Target, a bacterial catechol 2,3-dioxygenase: MKKVTGIGGIFFKSKDPEAMRAWYQQHLGLDTNAYGASFEWRDAADPEKKGTTQWSPFAESTGYFAPSEKEFMINYRVENLEALVAELQQSGVTILDGIETYDYGKFVHILDAEGNKIELWEPVD

Starting binder, a nanobody (VHH): QLQLVESGGGLVQAGGSMRLSCAASRNYKFPYYGWHRQAPGKQRELVAKIEDGSTEYADSVKGRFTISRDNTKNTVYLQMNSLKVEDTAVYYCAAAVHPLGYIYWGQGTQVTVSS

In silico complex, binder last:
Amino acid sequence: MKKVTGIGGIFFKSKDPEAMRAWYQQHLGLDTNAYGASFEWRDAADPEKKGTTQWSPFAESTGYFAPSEKEFMINYRVENLEALVAELQQSGVTILDGIETYDYGKFVHILDAEGNKIELWEPVD
Amino acid sequence: QLQLVESGGGLVQAGGSMRLSCAASRNYKFPYYGWHRQAPGKQRELVAKIEDGSTEYADSVKGRFTISRDNTKNTVYLQMNSLKVEDTAVYYCAAAVHPLGYIYWGQGTQVTVSS
Repeated sequence: MKKVTGIGGIFFKSKDPEAMRAWYQQHLGLDTNAYGASFEWRDAADPEKKGTTQWSPFAESTGYFAPSEKEFMINYRVENLEALVAELQQSGVTILDGIETYDYGKFVHILDAEGNKIELWEPVD
Repeated sequence: QLQLVESGGGLVQAGGSMRLSCAASRNYKFPYYGWHRQAPGKQRELVAKIEDGSTEYADSVKGRFTISRDNTKNTVYLQMNSLKVEDTAVYYCAAAVHPLGYIYWGQGTQVTVSS
């Protein structure tokens, strides 16, 4: 069973998110909006499957990365979040919250072996 | 399905004040809420954004507009003071969820500032 299917998001803290978005747009050509940039891709094994990866600077004051003190957080797309969480619980992985379900998918947060916060996301098309 | 519903728009004299409200139809947690506006013939522009205690404002509204949210009511507000004729626009509530990059939009509320 494939657990992780891709990177769903690259999130990082910025002193000035508006200026950072403008810098990347001007100098690297990212197509930014008020919230960041989205990169569309196709699955290598099944090119009809689409995915996106969100790139977003966050204010330094954000609580979204807590309890990690690292200045980044990676979101991983997963195939079956409930099944993965059950395996992670049995393995003793630190799980920070319960699975939250939205129209756009299911989310849970865990810590890796070095205390980096990870967002796991089972997307809804 | 999630819906964002704006209220509070209408006609106001220049120099006046108005408060817009946006309610989410379901208790969803969004890291970002925003107000955007679109004047006739212009592109939609960000007016104010709020994320986890951090706010961002367009230069044209700094010091006059204040965005806030009430998490207990799933509601975000835009307090607009010292209104100018150039603030006339349709105002849209927006919410965004990382990592989707997807922006949910309300249907808009007209704000008209008369001289």

The site spans target strands bearing F11, Q54, F58, F107 and W121, and target loops bearing Y35, Y64, D103 and Y104. At the start, the binder's CDR3 lies against the strands, CDR1 meets the acidic and aromatic stretch from target E100 to Y104, and CDR2 reaches target F58, G63, E18 and R21. Numbering is sequential along each chain and follows no antibody scheme.

All structures and binding outcomes here are computational predictions, not experimental observations. Each candidate makes changes to the template, meaning the best binder so far, and is compared with it.

The first candidate is Y28I; relative to the template, predicted binding is about unchanged. Y28, in binder CDR1, rests against target Y102, D103 and Y104 and hydrogen bonds to the side chain and backbone of D103. Isoleucine has neither the ring nor the hydroxyl, and only grazes target Y102. The tyrosine's contacts appear dispensable, or are offset as binder F30 meets target Y64.

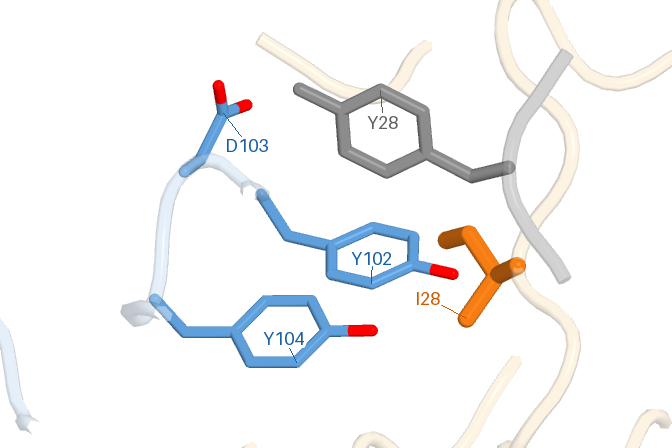
Y28I beside target Y102, D103 and Y104, with the old side chain in gray, the new one in orange and target residues in blue. Each close-up shows one of several predicted models, with close polar atoms joined by dashes; some don't hold up in repeat predictions, and the text doesn't count them.

Versus the template, R26S/E51D/S54R is predicted to bind worse. In the template, binder R26 in CDR1 forms a salt bridge with target D103, while in CDR2, E51 lies against target F58 and S54 skims target A59 and S61. The candidate cannot be placed reliably on the target, so its contacts are unknown. Serine cannot keep the salt bridge, but no single change can be blamed.

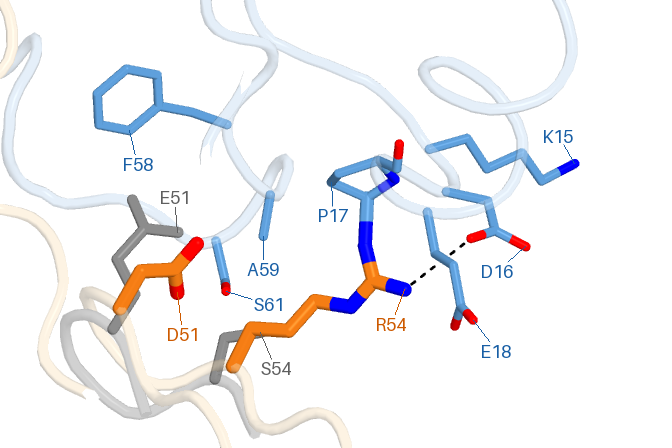
S54R and E51D, shown with target E18, F58, A59 and S61.

Applied to the template, Y104R is predicted to be neutral for binding. The binder's Y104, in CDR3, lies against the target's own Y104. Arginine trades this aromatic contact for a salt bridge with target D103. The binder shifts, and its Y28 loses contacts with that same aspartate, so the gains and losses may cancel.

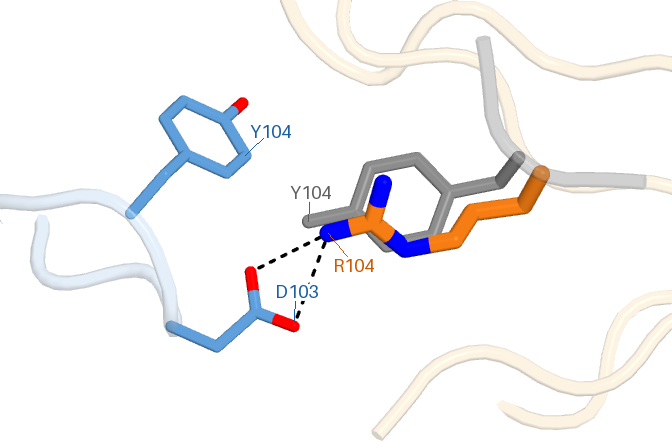
Binder change Y104R next to target D103 and Y104.

If L100I is made, the template is expected to be roughly matched as a binder. Binder L100, in CDR3, touches target Y104 and W121, whereas isoleucine touches target F107 and W121. This aromatic patch seems to accept either hydrophobic shape.

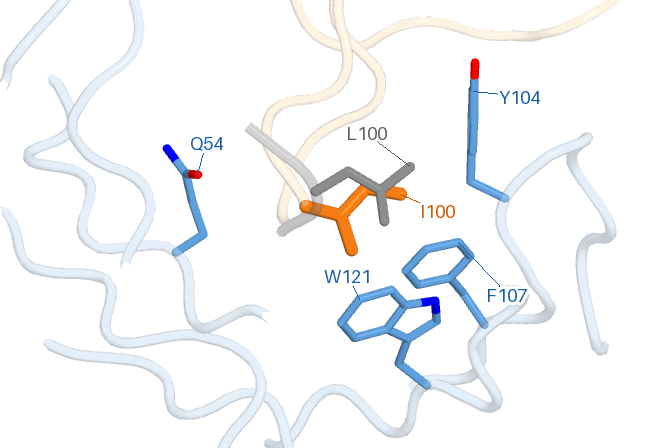
L100I among target Q54, Y104, F107 and W121.

For Y28F/E56K/V97E, modelled binding is steady. Binder F28 keeps no stable contact. In CDR2, E56 pairs with target R21 but sits near the like-charged target E18; lysine pairs with target D16 and E18 instead. In CDR3, V97 touches target Y104, while glutamate hydrogen bonds to it and leans on target Y102. The binder moves and its E51 takes up target R21, suggesting that this mixed-charge edge can swap partners with little net effect.

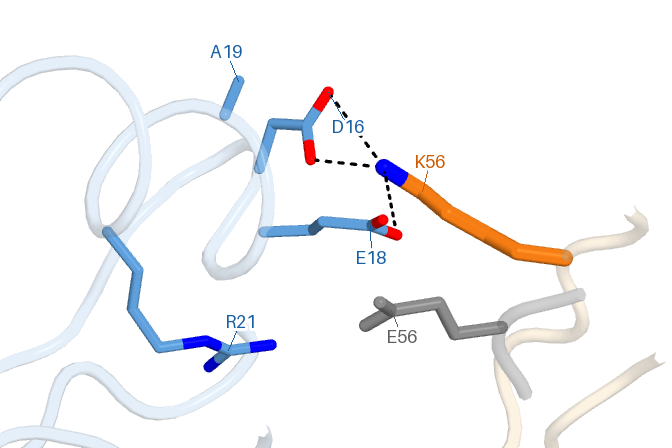
E56K with target D16, E18 and R21.

Next is Y28R/Y33D/L100I; relative to the template, computed binding stays about the same. In binder CDR1, arginine keeps none of Y28's contacts, and aspartate loses Y33's faint touch on target Y35. In a shifted pose, binder I100 nestles among target F11, Q54, N75, F107 and W121, a broader seat than leucine has. That may compensate for the CDR1 losses.

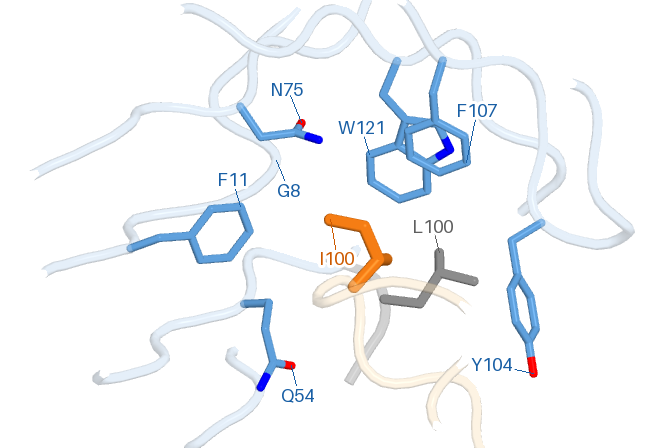
L100I with target F11, Q54, N75, F107 and W121.

Versus the template, K29I binds worse in the prediction. Binder K29, in CDR1, forms a salt bridge with target E100, which an uncharged isoleucine cannot do, and no dependable binding pose emerges. Since this change is made alone, the position evidently matters, probably because a positive charge suits this acidic stretch.

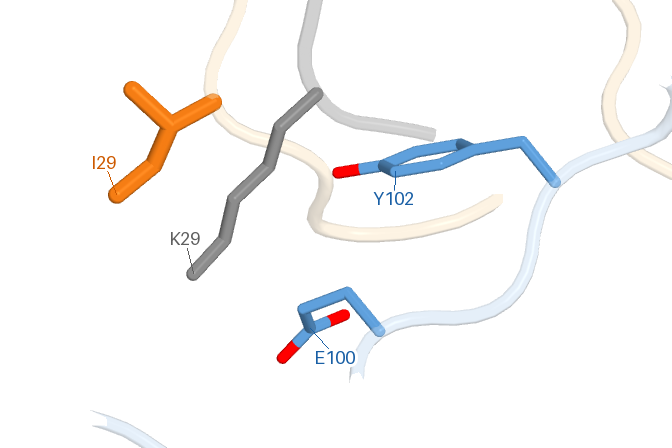
K29I near target E100 and Y102.

Applied to the template, D52F is predicted to have little effect on binding. Binder D52, in CDR2, hydrogen bonds to the backbone of target G63. Phenylalanine bonds there through its own backbone and also lies against target F58, G63 and Y64. The contacts do not explain why the added aromatic packing brings no gain.

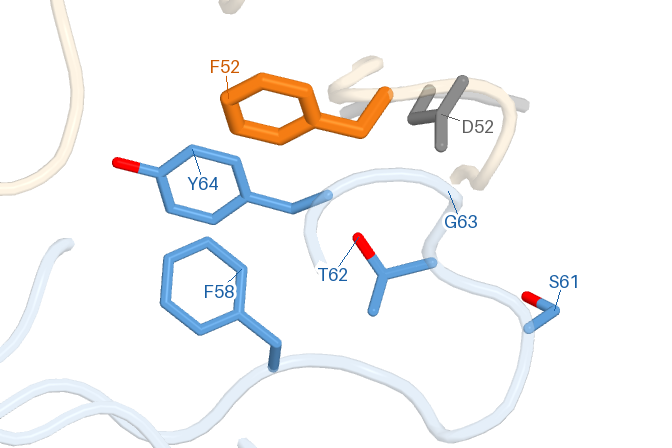
D52F beside target F58, G63 and Y64.

If K49L/G101H/Y104L goes ahead, the candidate is expected to match the template. In CDR2, leucine removes K49's charge from beside target R21 and keeps contact with target Y35, but gives up a hydrogen bond to the backbone of target A34. In CDR3, G101's backbone bond to target Q54 gives way to histidine against target T52, and binder L104 loses touch with target Y104. Relief of repulsion may balance the lost contacts.

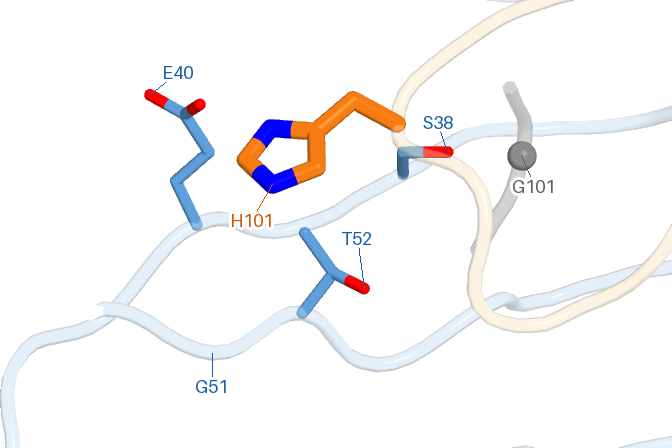
G101H near target S38, E40 and T52, with the old binder laid onto the new pose.

For Y28V/S54D/G101N, predicted binding holds level. Of the tyrosine's partners, binder V28 retains only target Y102. Binder D54 firms up the serine's light contacts, resting on target A59 and hydrogen bonding to target S61. Binder N101 bonds to target N33, where glycine bonds to target Q54. These exchanges leave the starting binder as the template.

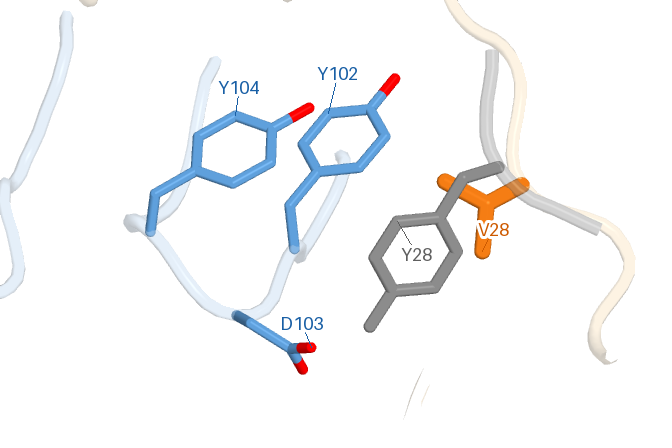
Y28V with target Y102, D103 and Y104.

Next is H98G; relative to the template, predicted binding improves greatly. Binder H98, in CDR3, presses against target F11 and F58, whereas glycine only brushes target F11, Y64, F107 and E119. Elsewhere, binder R26 gains contacts with target T101 and Y102, and binder K29 gains a salt bridge with target D97. A plausible reading is that histidine crowds this spot, and that removing it, or freeing the backbone, lets the binder settle better. This candidate becomes the template.

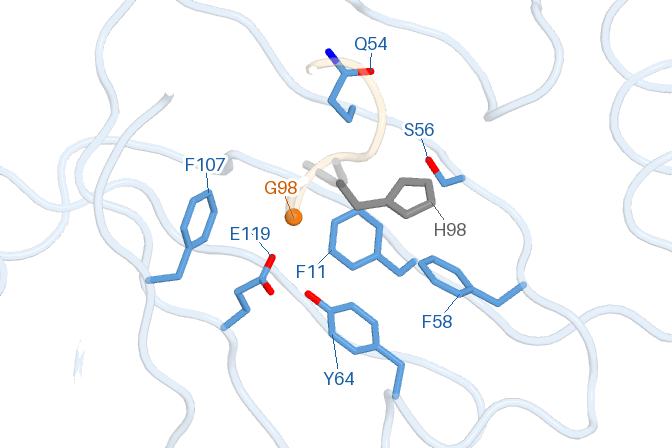
H98G among target F11, F58, Y64, F107 and E119.

Versus the new template, K49W/E51I/G98W is computed to bind worse. Binder W98 makes far broader contact than glycine, reaching target F11, Y35, F58, Y64, M73 and F107 and hydrogen bonding to target E119. The pose shifts, however, and CDR2 loosens: binder W49 loses the lysine's hold on target A34 and Y35, and binder I51 loses the glutamate's hydrogen bonds to target A59 and T62. Either the bulk at binder position 98 or the CDR2 losses could be responsible.

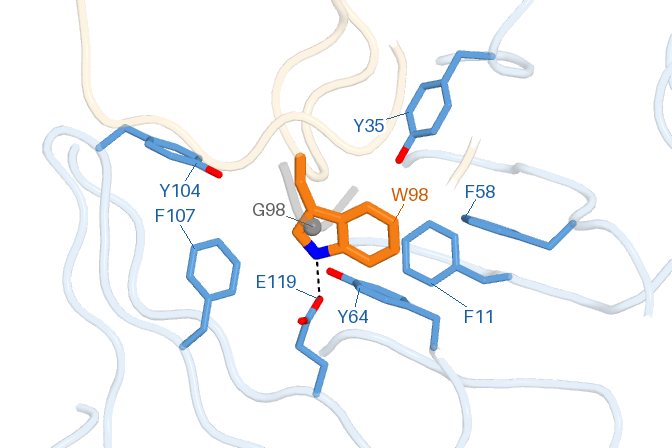
G98W with target F11, Y35, F58, Y64, F107 and E119.

Applied to the template, Y28F/P31L/V97P is predicted to be neutral for binding. Binder F28 sits more firmly on target Y102 than the tyrosine now does. In CDR1, L31 touches target F58 and Y64 just as proline does, and in CDR3, P97 adds target Y102 to the valine's contact with target Y104. The R26 and K29 contacts that the binder gains with H98G disappear, perhaps offsetting the extra packing. The template stays.

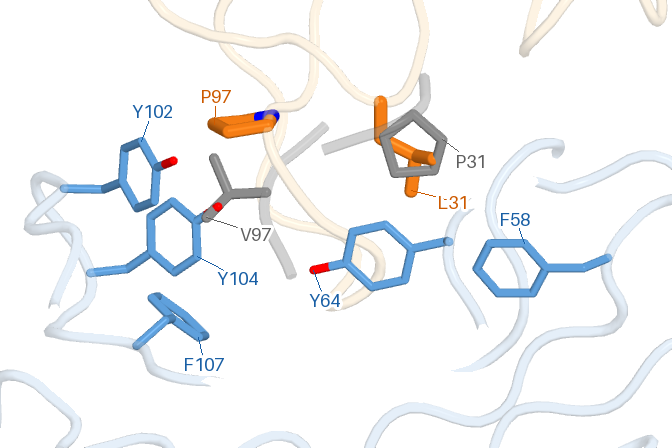
V97P and P31L with target F58, Y64, Y102 and Y104.

If P31L/Y32F/P99G is made, the template is expected to be outperformed. In CDR1, L31 keeps target Y64 but not F58, and F32 loses the tyrosine's contacts with target Y35, P57 and F58. In CDR3, P99 lies against target Q54, F107 and W121; glycine instead makes a backbone hydrogen bond to target S56, while binder L100 gains target F11 and N75. Replacing proline frees a backbone NH and loosens the loop, which may help it fit, though no change is isolated. All three are carried forward.

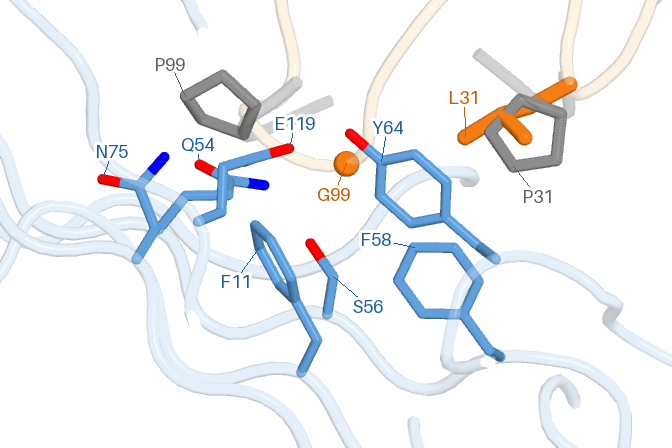
P99G and P31L with target F11, Q54, S56, F58 and Y64.

For E51D/A96L/V97P, predicted binding is higher than the template's. The shorter acid at binder position 51 stays on target F58 and exchanges contact with target A59 for a hydrogen bond to target T62. In CDR3, A96 has no stable partner, whereas leucine is long enough to reach target Q54. Binder P97 keeps target Y104 and releases target Y102. The binder repositions, with its R26 forming a salt bridge to target D103. The gain cannot be split among the changes, and together they make the new template.

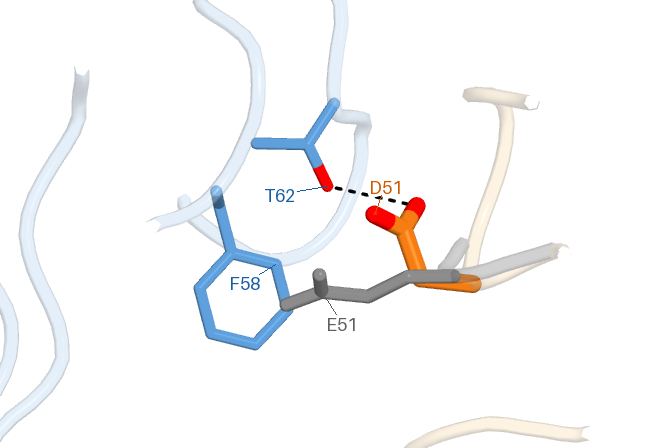
E51D beside target F58 and T62, with the old binder laid onto the new pose.

Next is G98P/G99S/I103V; relative to the template, modelled binding deteriorates. Binder G98 makes a backbone hydrogen bond to target Y104, which proline replaces with packing against target Y104 and F107. Binder S99 keeps the glycine's backbone bond, now to target T52, and adds contacts with target N75 and W121. Further along CDR3, I103 touches target N33 and Y35, but valine reaches only Y35. Despite the added contacts, the loop may suffer from losing the small size and flexibility of its glycines.

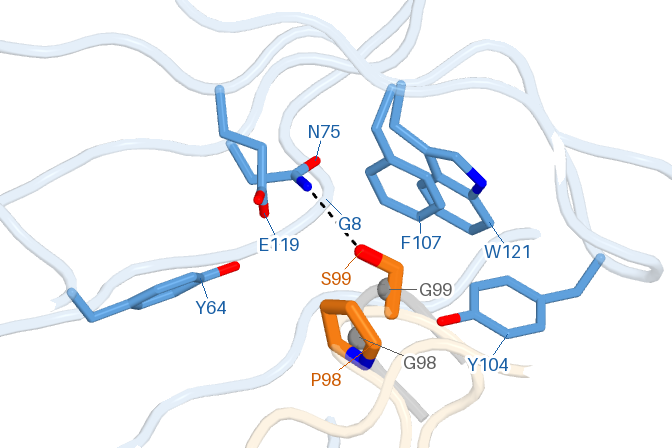
G99S and G98P with target N75, Y104, F107 and W121.

Versus the template, Y28I/K29R/G98P is predicted to bind far worse. Binder I28 keeps target Y104 but loses target D103. Binder R29 retains the salt bridge to target E100 and adds bonds to target E119 and H109, while giving up the lysine's packing against target Y104 and F107. Binder P98 again trades a backbone bond for packing, and binder N27 loses its grip on target Y102 and D103. G98P is common to this candidate and the previous one, making it a suspect, but it is not tested alone.

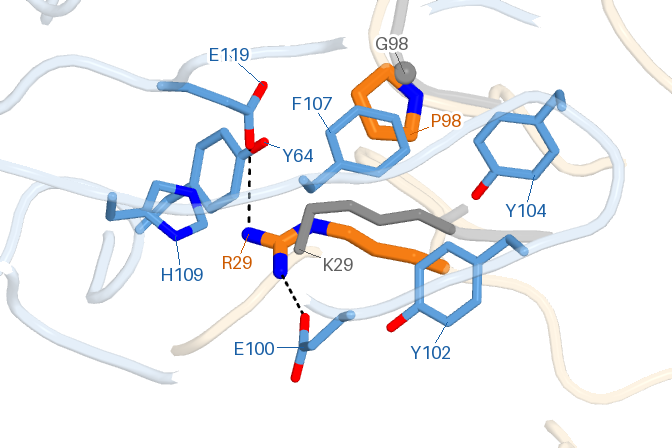
K29R and G98P with target E100, Y104, F107, H109 and E119.

Applied to the template alone, I103V is predicted to be neutral for binding. The shorter side chain stays on target Y35 and loses target N33, a contact that appears expendable. This points to the glycine replacements as the likelier cause of the decline with G98P/G99S/I103V. The template is kept.

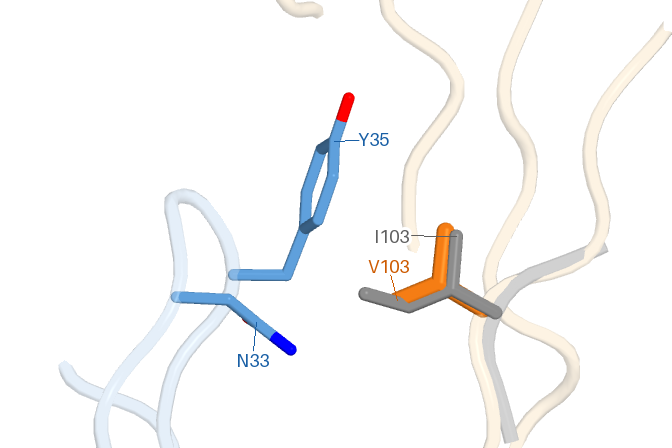
I103V beside target N33 and Y35.

The best design overall is P31L/Y32F/E51D/A96L/V97P/H98G/P99G. It is predicted to bind far better than the starting nanobody, and its interface is modelled with confidence.

Final binder: QLQLVESGGGLVQAGGSMRLSCAASRNYKFLFYGWHRQAPGKQRELVAKIDDGSTEYADSVKGRFTISRDNTKNTVYLQMNSLKVEDTAVYYCAALPGGLGYIYWGQGTQVTVSS

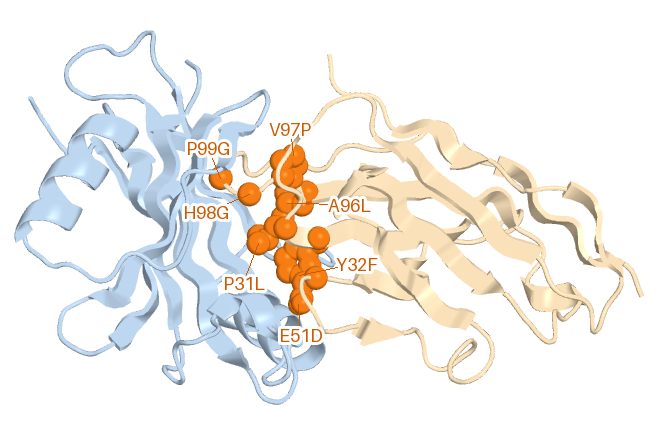
The whole final complex, with the target in pale blue, the binder in pale orange and side chains that differ from the start as orange spheres.

Against this target, the predictions favor a CDR3 that presents backbone at its center and hydrophobic side chains on either side. Glycine at binder position 98 has the clearest support, while glycine at 99 is supported only in combination. Their backbones hydrogen bond to target Y104 and T52, respectively. Around them, binder L96 meets target Q54, binder P97 and L100 cover target Y104 and W121, and binder I103 rests on target Y35. Valine is tolerated at binder position 103, as is isoleucine at 100 in the starting design.

Outside CDR3, the predictions favor keeping binder K29 opposite target E100, with binder R26 and N27 engaging target D103. The hydrophobic binder residues L31 and F32 cover target F11, Y35, F58 and Y64, and the framework's H36 also holds target Y35. The polar CDR2 residues K49, D51 and D52 hydrogen bond to target A34, T62 and G63. Binder positions 28, 101 and 104 accept varied side chains in the starting design.

The predictions argue against replacing binder K29 with a hydrophobic residue and against histidine at binder position 98. Tryptophan and proline there are also doubtful, though they appear only alongside other changes. Filling the target's aromatic surface with larger side chains does not by itself improve predicted binding.